# Editing a nanobody against a BFN domain-containing protein

The target was a BFN domain-containing protein from Eggerthellaceae.

Target sequence: MIPVTVQTLIVSAAPSPSIIVLQPVEEIVQEGKSRIIPIWVGVNEATQMGIALEKARFSRPMTHDLFLDALTNLDAQIDHVVINDVQGATFFARLTLRQHDRLIDLDARPSDALALAVRQKAPIYIEEDVLERASFPYVLRRTEPEASEAELSEFKKFLEGLAPEDFEG

Starting nanobody, numbered sequentially along the chain: EVQLQESGGGLVQAGGSLRLSCAASGRNLRNYAMGWFRQAPGKEREFVAEIILIIDATYYADSVKGRFTISRDNAKNTVYLQMNSLKPEDTAVYYCAASGYDGGIKVYWGQGTQVTVSS

The two are predicted to dock like this:
């Protein structure tokens, strides 16, 4: 498992999907050699992620805050999240809870798992094979395009293949 | 605070070309989606094109695919819309927009530039 962080959230003003951008922690300081993982989400998921990144508080608990309150009242917490698979345009996440000495694995949407992990500052990982299949080189647009045109073309085709309805909750 | 300034609008004959520019100031825009919307008189503002700067991904409305190209110049913090094979239906005020996360979900708009395509 490779540790990653939420580098940013890109919210589209268009009918295009929004993107949660993950970046390997060890690559953050290496300009020109970094990789990113774009996780496509709908507007509702993007809003929830934005709220998590702001550490915003509301007079009423949001669903994710209620979920975390329930975990705390059951003597549980988020141990970690892993982005463990990608099939086509769809990413999958495993949310691991720790209750006393017990680890409990849950299947979760990446948007939910990531927002919860950000709220509790829990570690986030990606499986190495998912990182290799789904990452995008960060440097491709900062320099002359000497990076592989095949890599860029494949990524652009992936993005063009996404349908807006795939990102509605 | 992000400020967006459009330029390059004008009058052009059908079949002609025009390039719009959107210069951004105030913040590093690498983590933003930037794009163009247009509004014809009496109509709602509609999406034209978008570029996601961090991954250089582009999206287009069906009505402009193959005719318009969005691009960027990071050194000038500027996004361009190359409009080819213009039609009278492309007549509108074109607005630049930037959206992203910046202490909250933010959308910034320019003041607009008029494009008029004559028969």
């Amino acid at each position: 498992m490779i540790p990653v962080t939420v580098q940013t959230l890109i919210v589209s003003a268009a009918p295009s999907p929004s993107i949660i951008v993950l970046q390997p922690v060890e690559e953050i300081v290496q300009e020109g050699k970094s990789r990113i993982i774009p996780i496509w989400v709908g507007v509702n998921e993007a809003t929830q992620m934005g709220i998590a990144l702001e550490k915003a508080r509301f007079s009423r608990p949001m669903t994710h805050d209620l979920f975390l309150d329930a975990l705390t009242n059951l003597d549980a917490q988020i141990d970690h999240v892993v982005i463990n698979d990608v099939q086509g345009a769809t990413f999958f996440a495993r949310l691991t809870l720790r209750q006393h000495d017990r680890l409990i694995d849950l299947d979760a949407r990446p948007s939910d798992a990531l927002a919860l992990a950000v709220r509790q500052k829990a570690p986030i990982y990606i499986e190495e094979d998912v990182l290799e299949r789904a990452s995008f080189p960060y440097v491709l647009r900062r320099t002359e395009p000497e990076a592989s045109e095949a890599e860029l073309s494949e990524f652009k085709k992936f993005l063009e293949g996404l349908a807006p309805e795939d990102f509605e909750g | 605070e992000v400020q967006l300034q459009e330029s390059g609008g004008g009058l052009v004959q059908a079949g002609g070309s025009l390039r719009l520019s959107c210069a951004a100031s105030g913040r590093n825009l690498r983590n933003y989606a930037m794009g163009w919307f247009r509004q014809a008189p009496g109509k709602e503002r509609e999406f034209v094109a978008e570029i996601i700067l961090i991954i250089d991904a582009t999206y287009y409305a069906d009505s402009v695919k193959g005719r318009f190209t969005i691009s960027r110049d990071n050194a000038k913090n500027t996004v361009y819309l190359q409009m080819n094979s213009l039609k009278p239906e492309d007549t509108a005020v074109y607005y630049c927009a930037a959206s992203g996360y910046d202490g909250g979900i933010k959308v910034y708009w320019g003041q607009g530039t008029q494009v008029t395509v004559s028969s």

All structures and binding outcomes here were estimated by computation, and none was measured experimentally.

## The CDR loops and the target's N-terminal segment

Round 1 changed the binder's Tyr101 to Lys in CDR3. The tyrosine lay against target Leu9, Gly50, Leu53 and Glu54, with hydrogen bonds to the backbones of Leu9 and Glu54. Predicted binding was weaker, and the starting design remained the current lead. The variant could not be placed reliably on the target, but a flexible, charged lysine probably covered this surface less well than an aromatic ring.

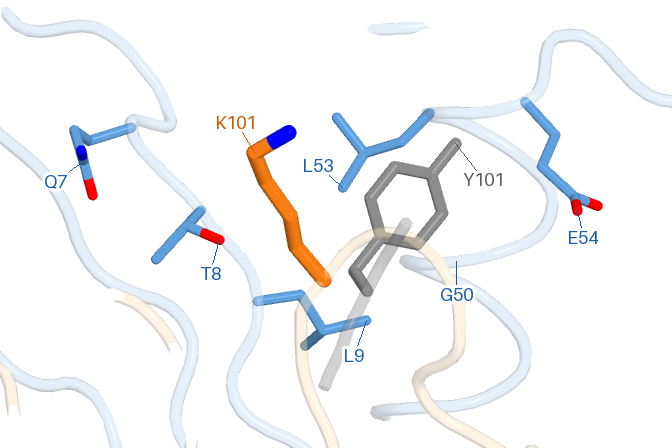
Tyr101 to Lys, overlaid on the earlier pose, with the old side chain gray, the new one orange and target residues, including Leu9, Gly50 and Glu54, blue. These views use one predicted model apiece and draw its polar contacts as dashes; the discussion ignores those that don't recur across predictions.

Round 2 changed Ile52 to Ser in CDR2, where the isoleucine rested on target Ile10 and Ile19. The variant was a poorer predicted binder and was dropped. Its position on the target was uncertain; a small polar side chain presumably left these hydrophobic residues without a suitable partner.

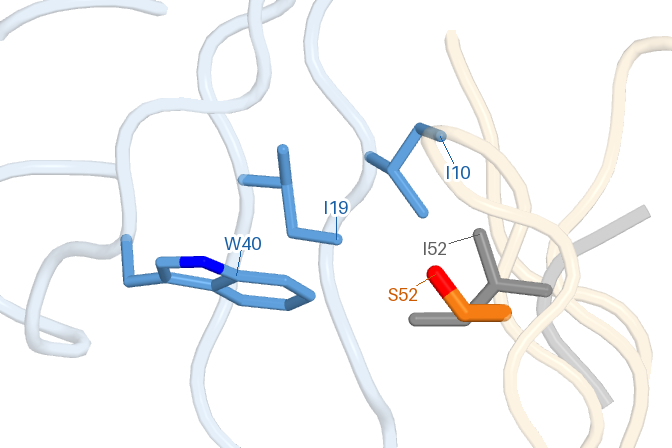
Ile52 to Ser, overlaid on the earlier pose beside target Ile10, Ile19 and Trp40.

In round 3, the edit was Ala57 to Ile, at a CDR2 position that only grazed target Leu159. Predicted binding was essentially unchanged, so alanine stayed. The isoleucine reached target Phe155 and Leu159, but binder Tyr59 lost its contact with target Trp40, which may have offset the gain.

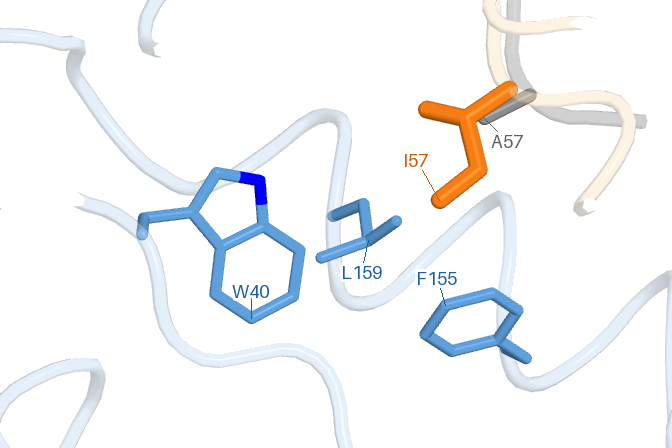
Ala57 to Ile, with target Trp40, Phe155 and Leu159.

Round 4 combined Arg30 to Lys in CDR1 with Gly103 to Leu in CDR3. The original residues lightly touched target Tyr138 and Glu54, respectively. The pair was computed to be unfavorable and was discarded. No dependable pose emerged, and although replacing glycine might have strained the loop, neither edit could be blamed individually.

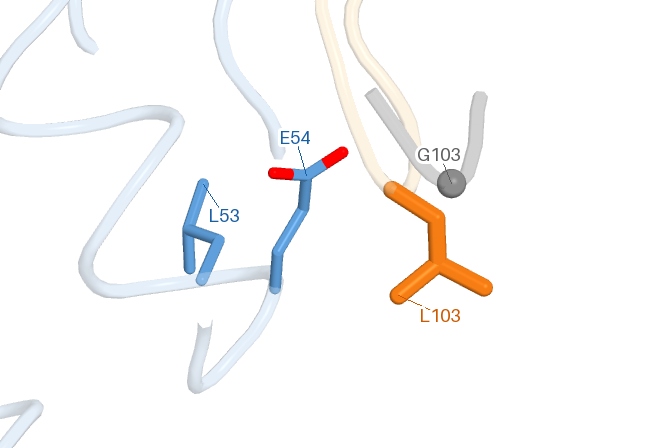
Gly103 to Leu, overlaid on the earlier pose near target Leu53 and Glu54.

Round 5 changed Ala33 to Pro in CDR1 and Ile54 to Pro in CDR2. Ala33 brushed target Ile10 and Val11, while Ile54 packed against Ile10, Ile36 and Tyr138. Predicted binding weakened, and the current lead stood. The variant had no well-defined placement. Proline restricts the backbone and removes its amide hydrogen, so either edit could have distorted a loop.

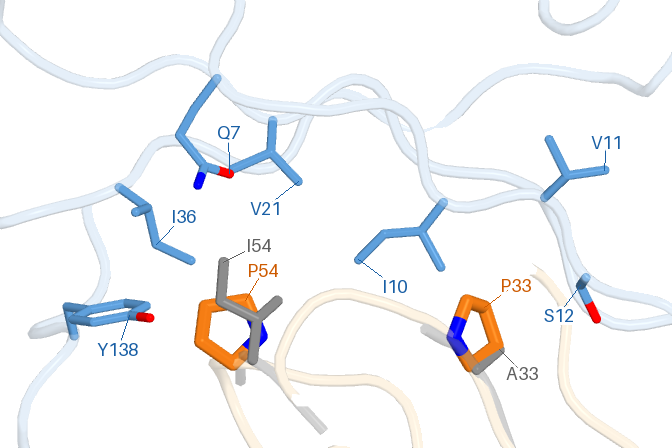
Ile54 to Pro and Ala33 to Pro, overlaid on the earlier pose near target Ile10, Val11, Ile36 and Tyr138.

Round 6 paired Glu50 to Ser in CDR2 with Gly100 to Pro in CDR3. Glu50 formed hydrogen bonds with target Ser12 and Ser16, and Gly100 made marginal contact with Leu9 and Val11. This was a poorer predicted binder, and neither edit was kept. Without a reliable pose the cause remained open: serine may have been too short to preserve the bonds, or proline may have bent CDR3 unfavorably.

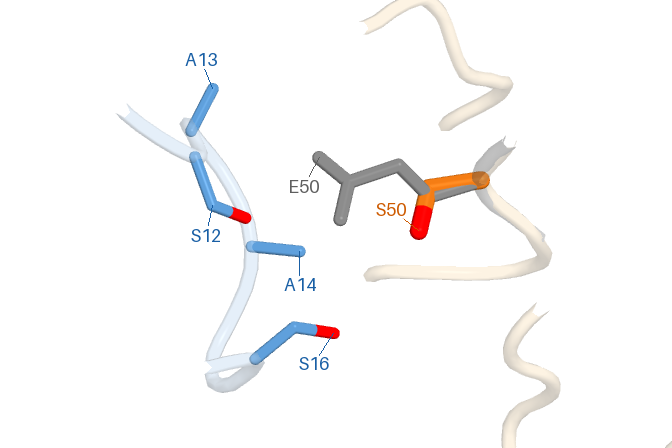
Glu50 to Ser, overlaid on the earlier pose beside target Ser12, Ala13, Ala14 and Ser16.

## The hydrophobic strands and the helix face

Round 7 changed Ile54 to Leu, at the binder position that met target Ile10, Ile36 and Tyr138. The modelled interface improved, and this variant became the current lead. Leucine retained target Ile10 and Tyr138 and contacted Val21 in place of Ile36, although binder Tyr59 lost its packing against target Trp40. Moving the branch point farther from the backbone probably gave a better fit while preserving hydrophobic character.

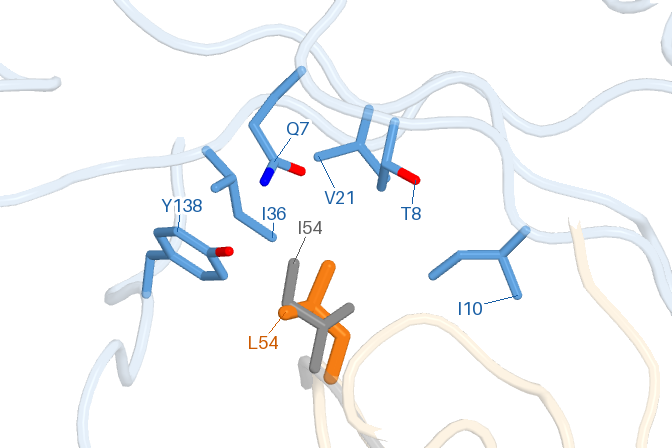
Ile54 to Leu among target Ile10, Val21, Ile36 and Tyr138.

Round 8 changed the binder's Leu53 to Trp and Tyr101 to Trp. Leu53 had no persistent target contact, whereas Tyr101 lay on target Leu9, Gly50 and Glu54. Predicted binding was stronger, and both edits were carried forward. Trp101 extended the packing to Thr47 and Ile51 of the target helix and hydrogen-bonded to Glu54, while binder Arg30 gained contact with target Leu140. Trp53 found no steady partner. The broader ring at 101 offered a plausible explanation, though this round did not separate the edits.

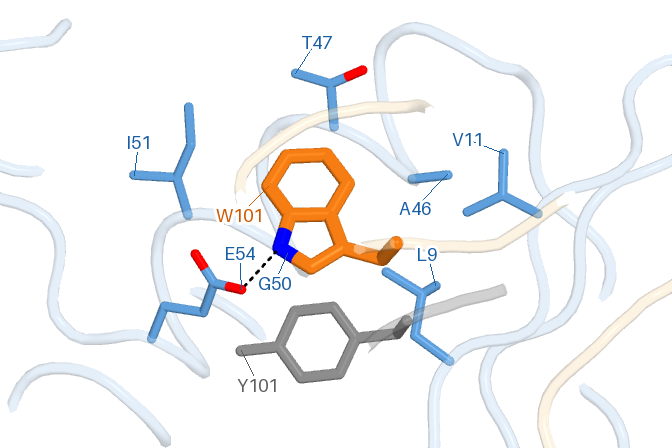
Tyr101 to Trp, with target Leu9, Thr47, Gly50, Ile51 and Glu54.

Round 9 tested Tyr59 to Leu in CDR2 together with Ile105 to Leu in CDR3. Tyr59 touched target Ser16, Pro17 and Leu159, and Ile105 touched Val11. The modelled interface deteriorated, so both edits were set aside. Leu105 still met target Val11, but Leu59 retained only Ser16. Loss of the ring's broad surface may have mattered, although an effect at 105 could not be excluded.

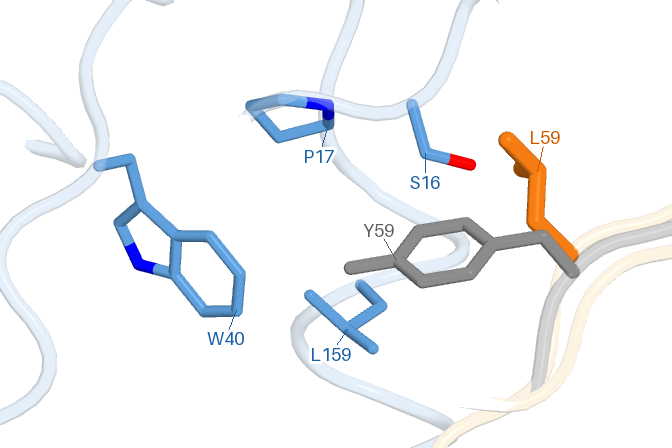
Tyr59 to Leu near target Ser16, Pro17, Trp40 and Leu159.

Round 10 changed Ile55 to Phe and Ala57 to Ile in CDR2. In the current lead, these residues rested on target Phe155 and Leu159, respectively. The result was a better predicted binder, and both edits were adopted. In a shifted pose, Phe55 settled against target Ile10, Ile19, Val21, Ile36, Pro38 and Phe136, while Ile57 only skimmed Trp40. A phenyl ring seemed well suited to this nonpolar pocket, but it was not tested alone, and the neutral result for Ile57 in round 3 came from a different background.

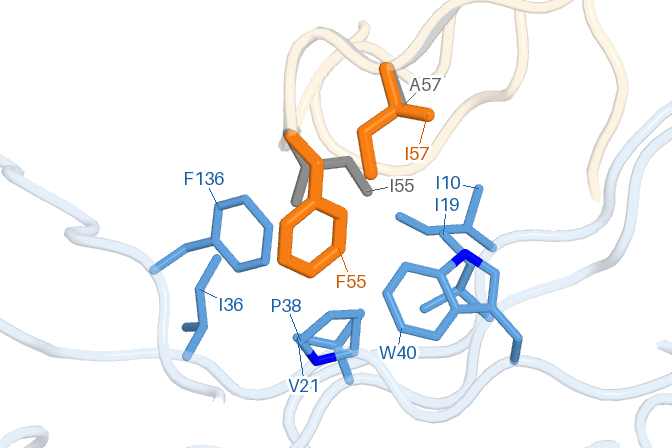
Ile55 to Phe and Ala57 to Ile near target Ile10, Ile19, Trp40 and Phe136, with the old binder superimposed on the new pose.

In round 11, the edits were Tyr59 to Phe and Gly104 to Leu. Tyr59 lay against target Ser16 and Pro17, and Gly104 had no consistent partner. The combination was computed to be unfavorable and was not retained. As the pose moved, Phe59 kept those contacts and added target Trp40, Leu104 made no steady contact, and target Thr47 met binder Ile105 instead of Trp101. Either the missing hydroxyl or the loss of glycine's flexibility could have been responsible.

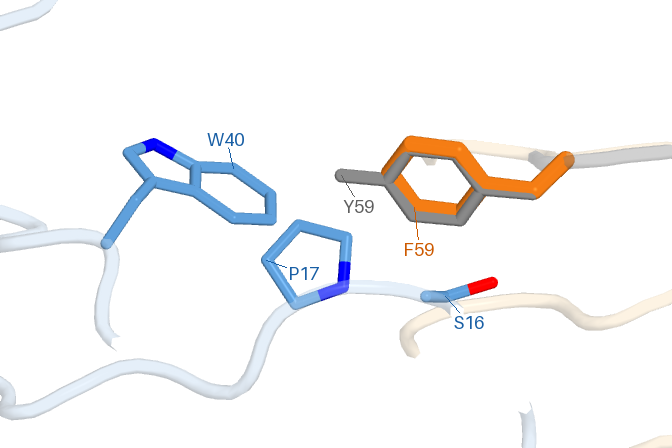
Tyr59 to Phe beside target Ser16, Pro17 and Trp40, with the old binder superimposed on the new pose.

## The rim and core of the interface

Round 12 changed Asn28 to Thr in CDR1, where the asparagine just reached target Glu151. Predicted binding stayed about the same, and the current lead was kept. The pose shifted and threonine made no lasting contact, suggesting that this position contributed little.

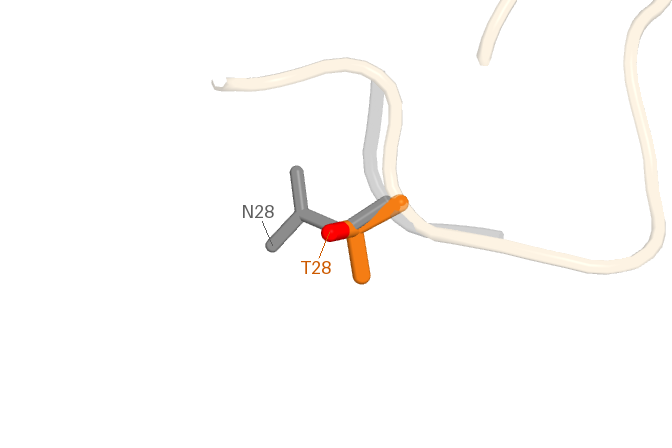
Asn28 to Thr, with the old binder superimposed on the new pose and no target residue close enough to draw.

Round 13 combined Phe55 to Tyr with Ser99 to His. Phe55 occupied the pocket around target Ile19 and Val21, while Ser99, in CDR3, hydrogen-bonded to the backbone of target Val11 and Ala13. Predicted binding was far weaker, and the pair was rejected. In the altered pose, Tyr55 hydrogen-bonded to target Gln7 and no longer touched Ile19, Pro38 or Phe136. His99 lay against target Ser12 and Ala13 without the backbone bonds. Binder Leu54 also lost target Ile10 and Tyr138, and binder Tyr59 lost target Ser16. A hydroxyl in a nonpolar pocket, a bulky ring in serine's place, or both may have displaced the binder.

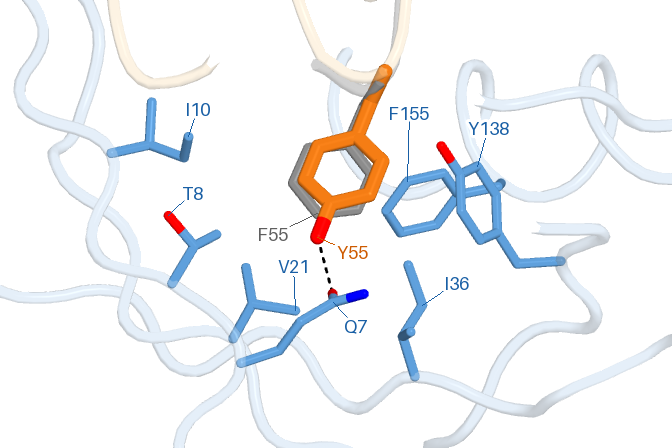
Phe55 to Tyr near target Gln7, Ile10, Val21 and Tyr138, with the old binder superimposed on the new pose.

Round 14 changed Arg27 to Tyr in CDR1. The arginine lay along target Glu154 and Phe158. The edit was computed to be roughly neutral and was not carried forward. The pose shifted, leaving Tyr27 without a stable partner and bringing binder Ile57 against target Trp40. The arginine's contacts were apparently dispensable or compensated.

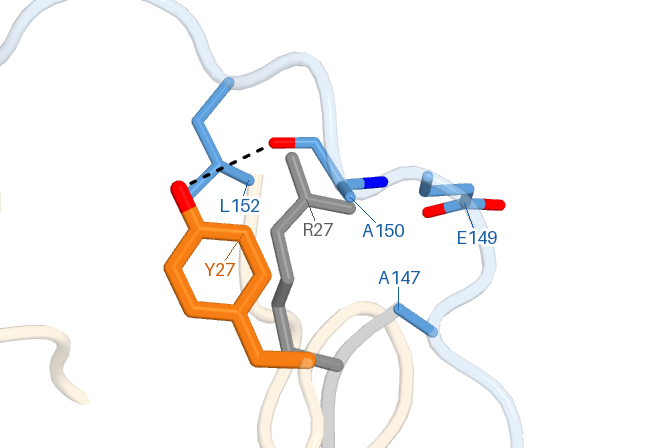
Arg27 to Tyr near target Ala147, Glu149, Ala150 and Leu152, with the old binder superimposed on the new pose.

## The CDR3 loop

Round 15 changed Trp101 to Tyr, restoring the original residue. The tryptophan covered target Val11, Thr47, Gly50, Ile51 and Glu54 and hydrogen-bonded to Glu54. The modelled interface deteriorated, so tryptophan stayed. In a shifted pose, tyrosine touched target Leu9, Gly50 and Glu54 and bonded to the Gly50 backbone, but missed Val11, Thr47 and Ile51. This single edit isolated a preference for tryptophan, probably because its larger ring spanned more of the helix.

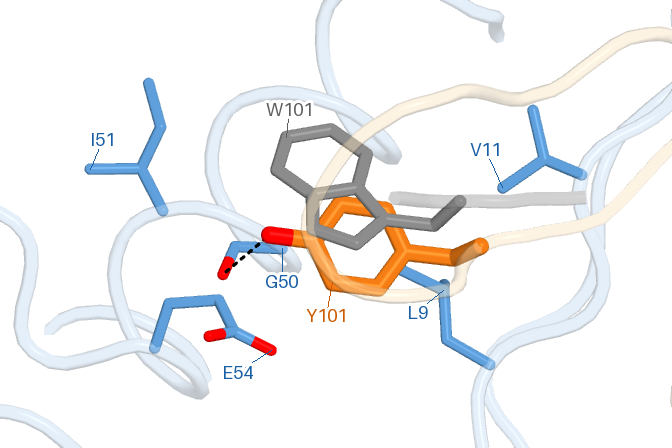
Trp101 to Tyr near target Leu9, Gly50, Ile51 and Glu54, with the old binder superimposed on the new pose.

Round 16 changed Gly104 to Asn, at a position with no steady target contact in the current lead. The variant was a poorer predicted binder and was dropped. The pose moved, but asparagine also lacked a partner, so direct contacts did not explain the result. Together with round 11, it suggested that the loop needed glycine's conformational freedom here.

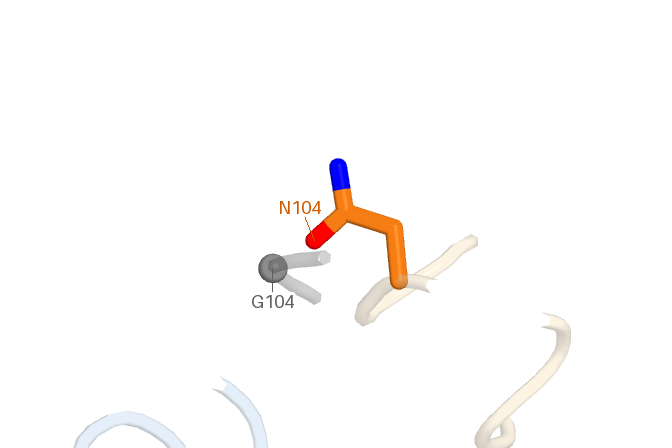
Gly104 to Asn, with the old binder superimposed on the new pose and no target residue near enough to show.

Round 17 changed Gly100 to Ile, where the glycine only grazed target Val11. Predicted binding was stronger, and the variant became the current lead. The pose shifted, yet isoleucine touched Val11 just as lightly, leaving the gain unexplained by its contacts. A branched side chain may have steadied CDR3 without the severe backbone constraint of the proline included in round 6.

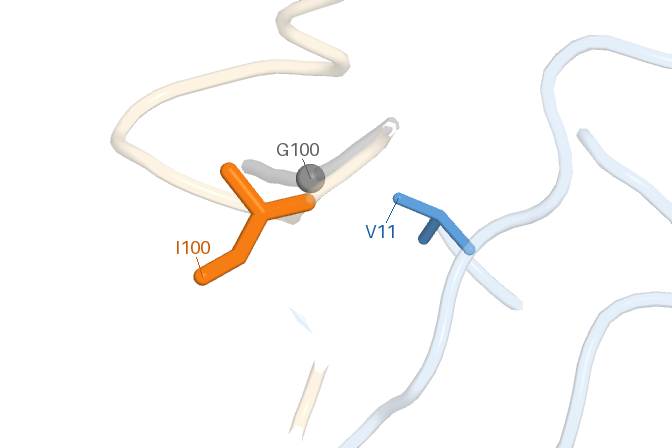
Gly100 to Ile beside target Val11, with the old binder superimposed on the new pose.

## The interface as a whole

The best design came from round 17 and carried Leu53 to Trp, Ile54 to Leu, Ile55 to Phe, Ala57 to Ile, Gly100 to Ile and Tyr101 to Trp. It was a far better predicted binder than the starting nanobody, although confidence in its modelled interface was moderate.

Final sequence: EVQLQESGGGLVQAGGSLRLSCAASGRNLRNYAMGWFRQAPGKEREFVAEIIWLFDITYYADSVKGRFTISRDNAKNTVYLQMNSLKPEDTAVYYCAASIWDGGIKVYWGQGTQVTVSS

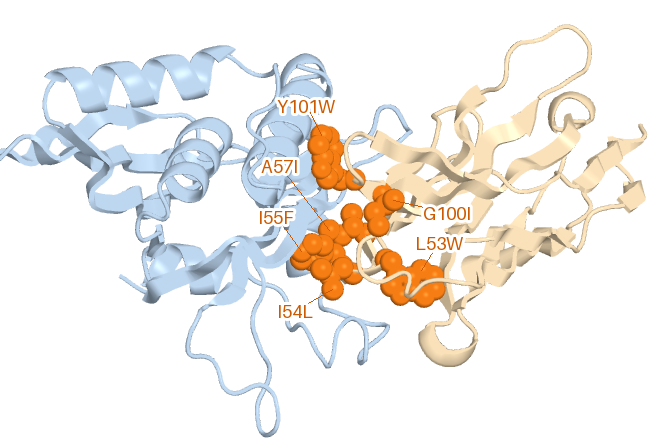
The whole final complex, with the target pale blue, the binder pale orange and side chains that differ from the start as orange spheres.

Against this target, the predictions favored a hydrophobic CDR2 surface, with Ile52, Leu54 and Phe55 covering the strands around target Ile10, Ile19, Val21 and Ile36. They also favored a large aromatic residue at binder position 101, where tryptophan spanned the target helix from Thr47 to Glu54. Along the target loop from Val11 to Pro17, the best design kept hydrogen bonds from binder Glu50 and Ser99 and aromatic packing from Tyr59 and the framework residues Phe37 and Phe47. Within CDR3, isoleucine at 100 and glycine at 104 were preferred, perhaps for loop shape, whereas the edits at 27 and 28 made little difference.

The predictions argued against serine at 52, lysine or tyrosine at 101, and asparagine at 104. Evidence against loop prolines, tyrosine at 55, and replacing Glu50, Tyr59 or Ser99 was less direct because those edits came in pairs. Overall, they favored closely fitted nonpolar side chains on the target's strands and helix, with the hydrogen bonds to its loop left intact.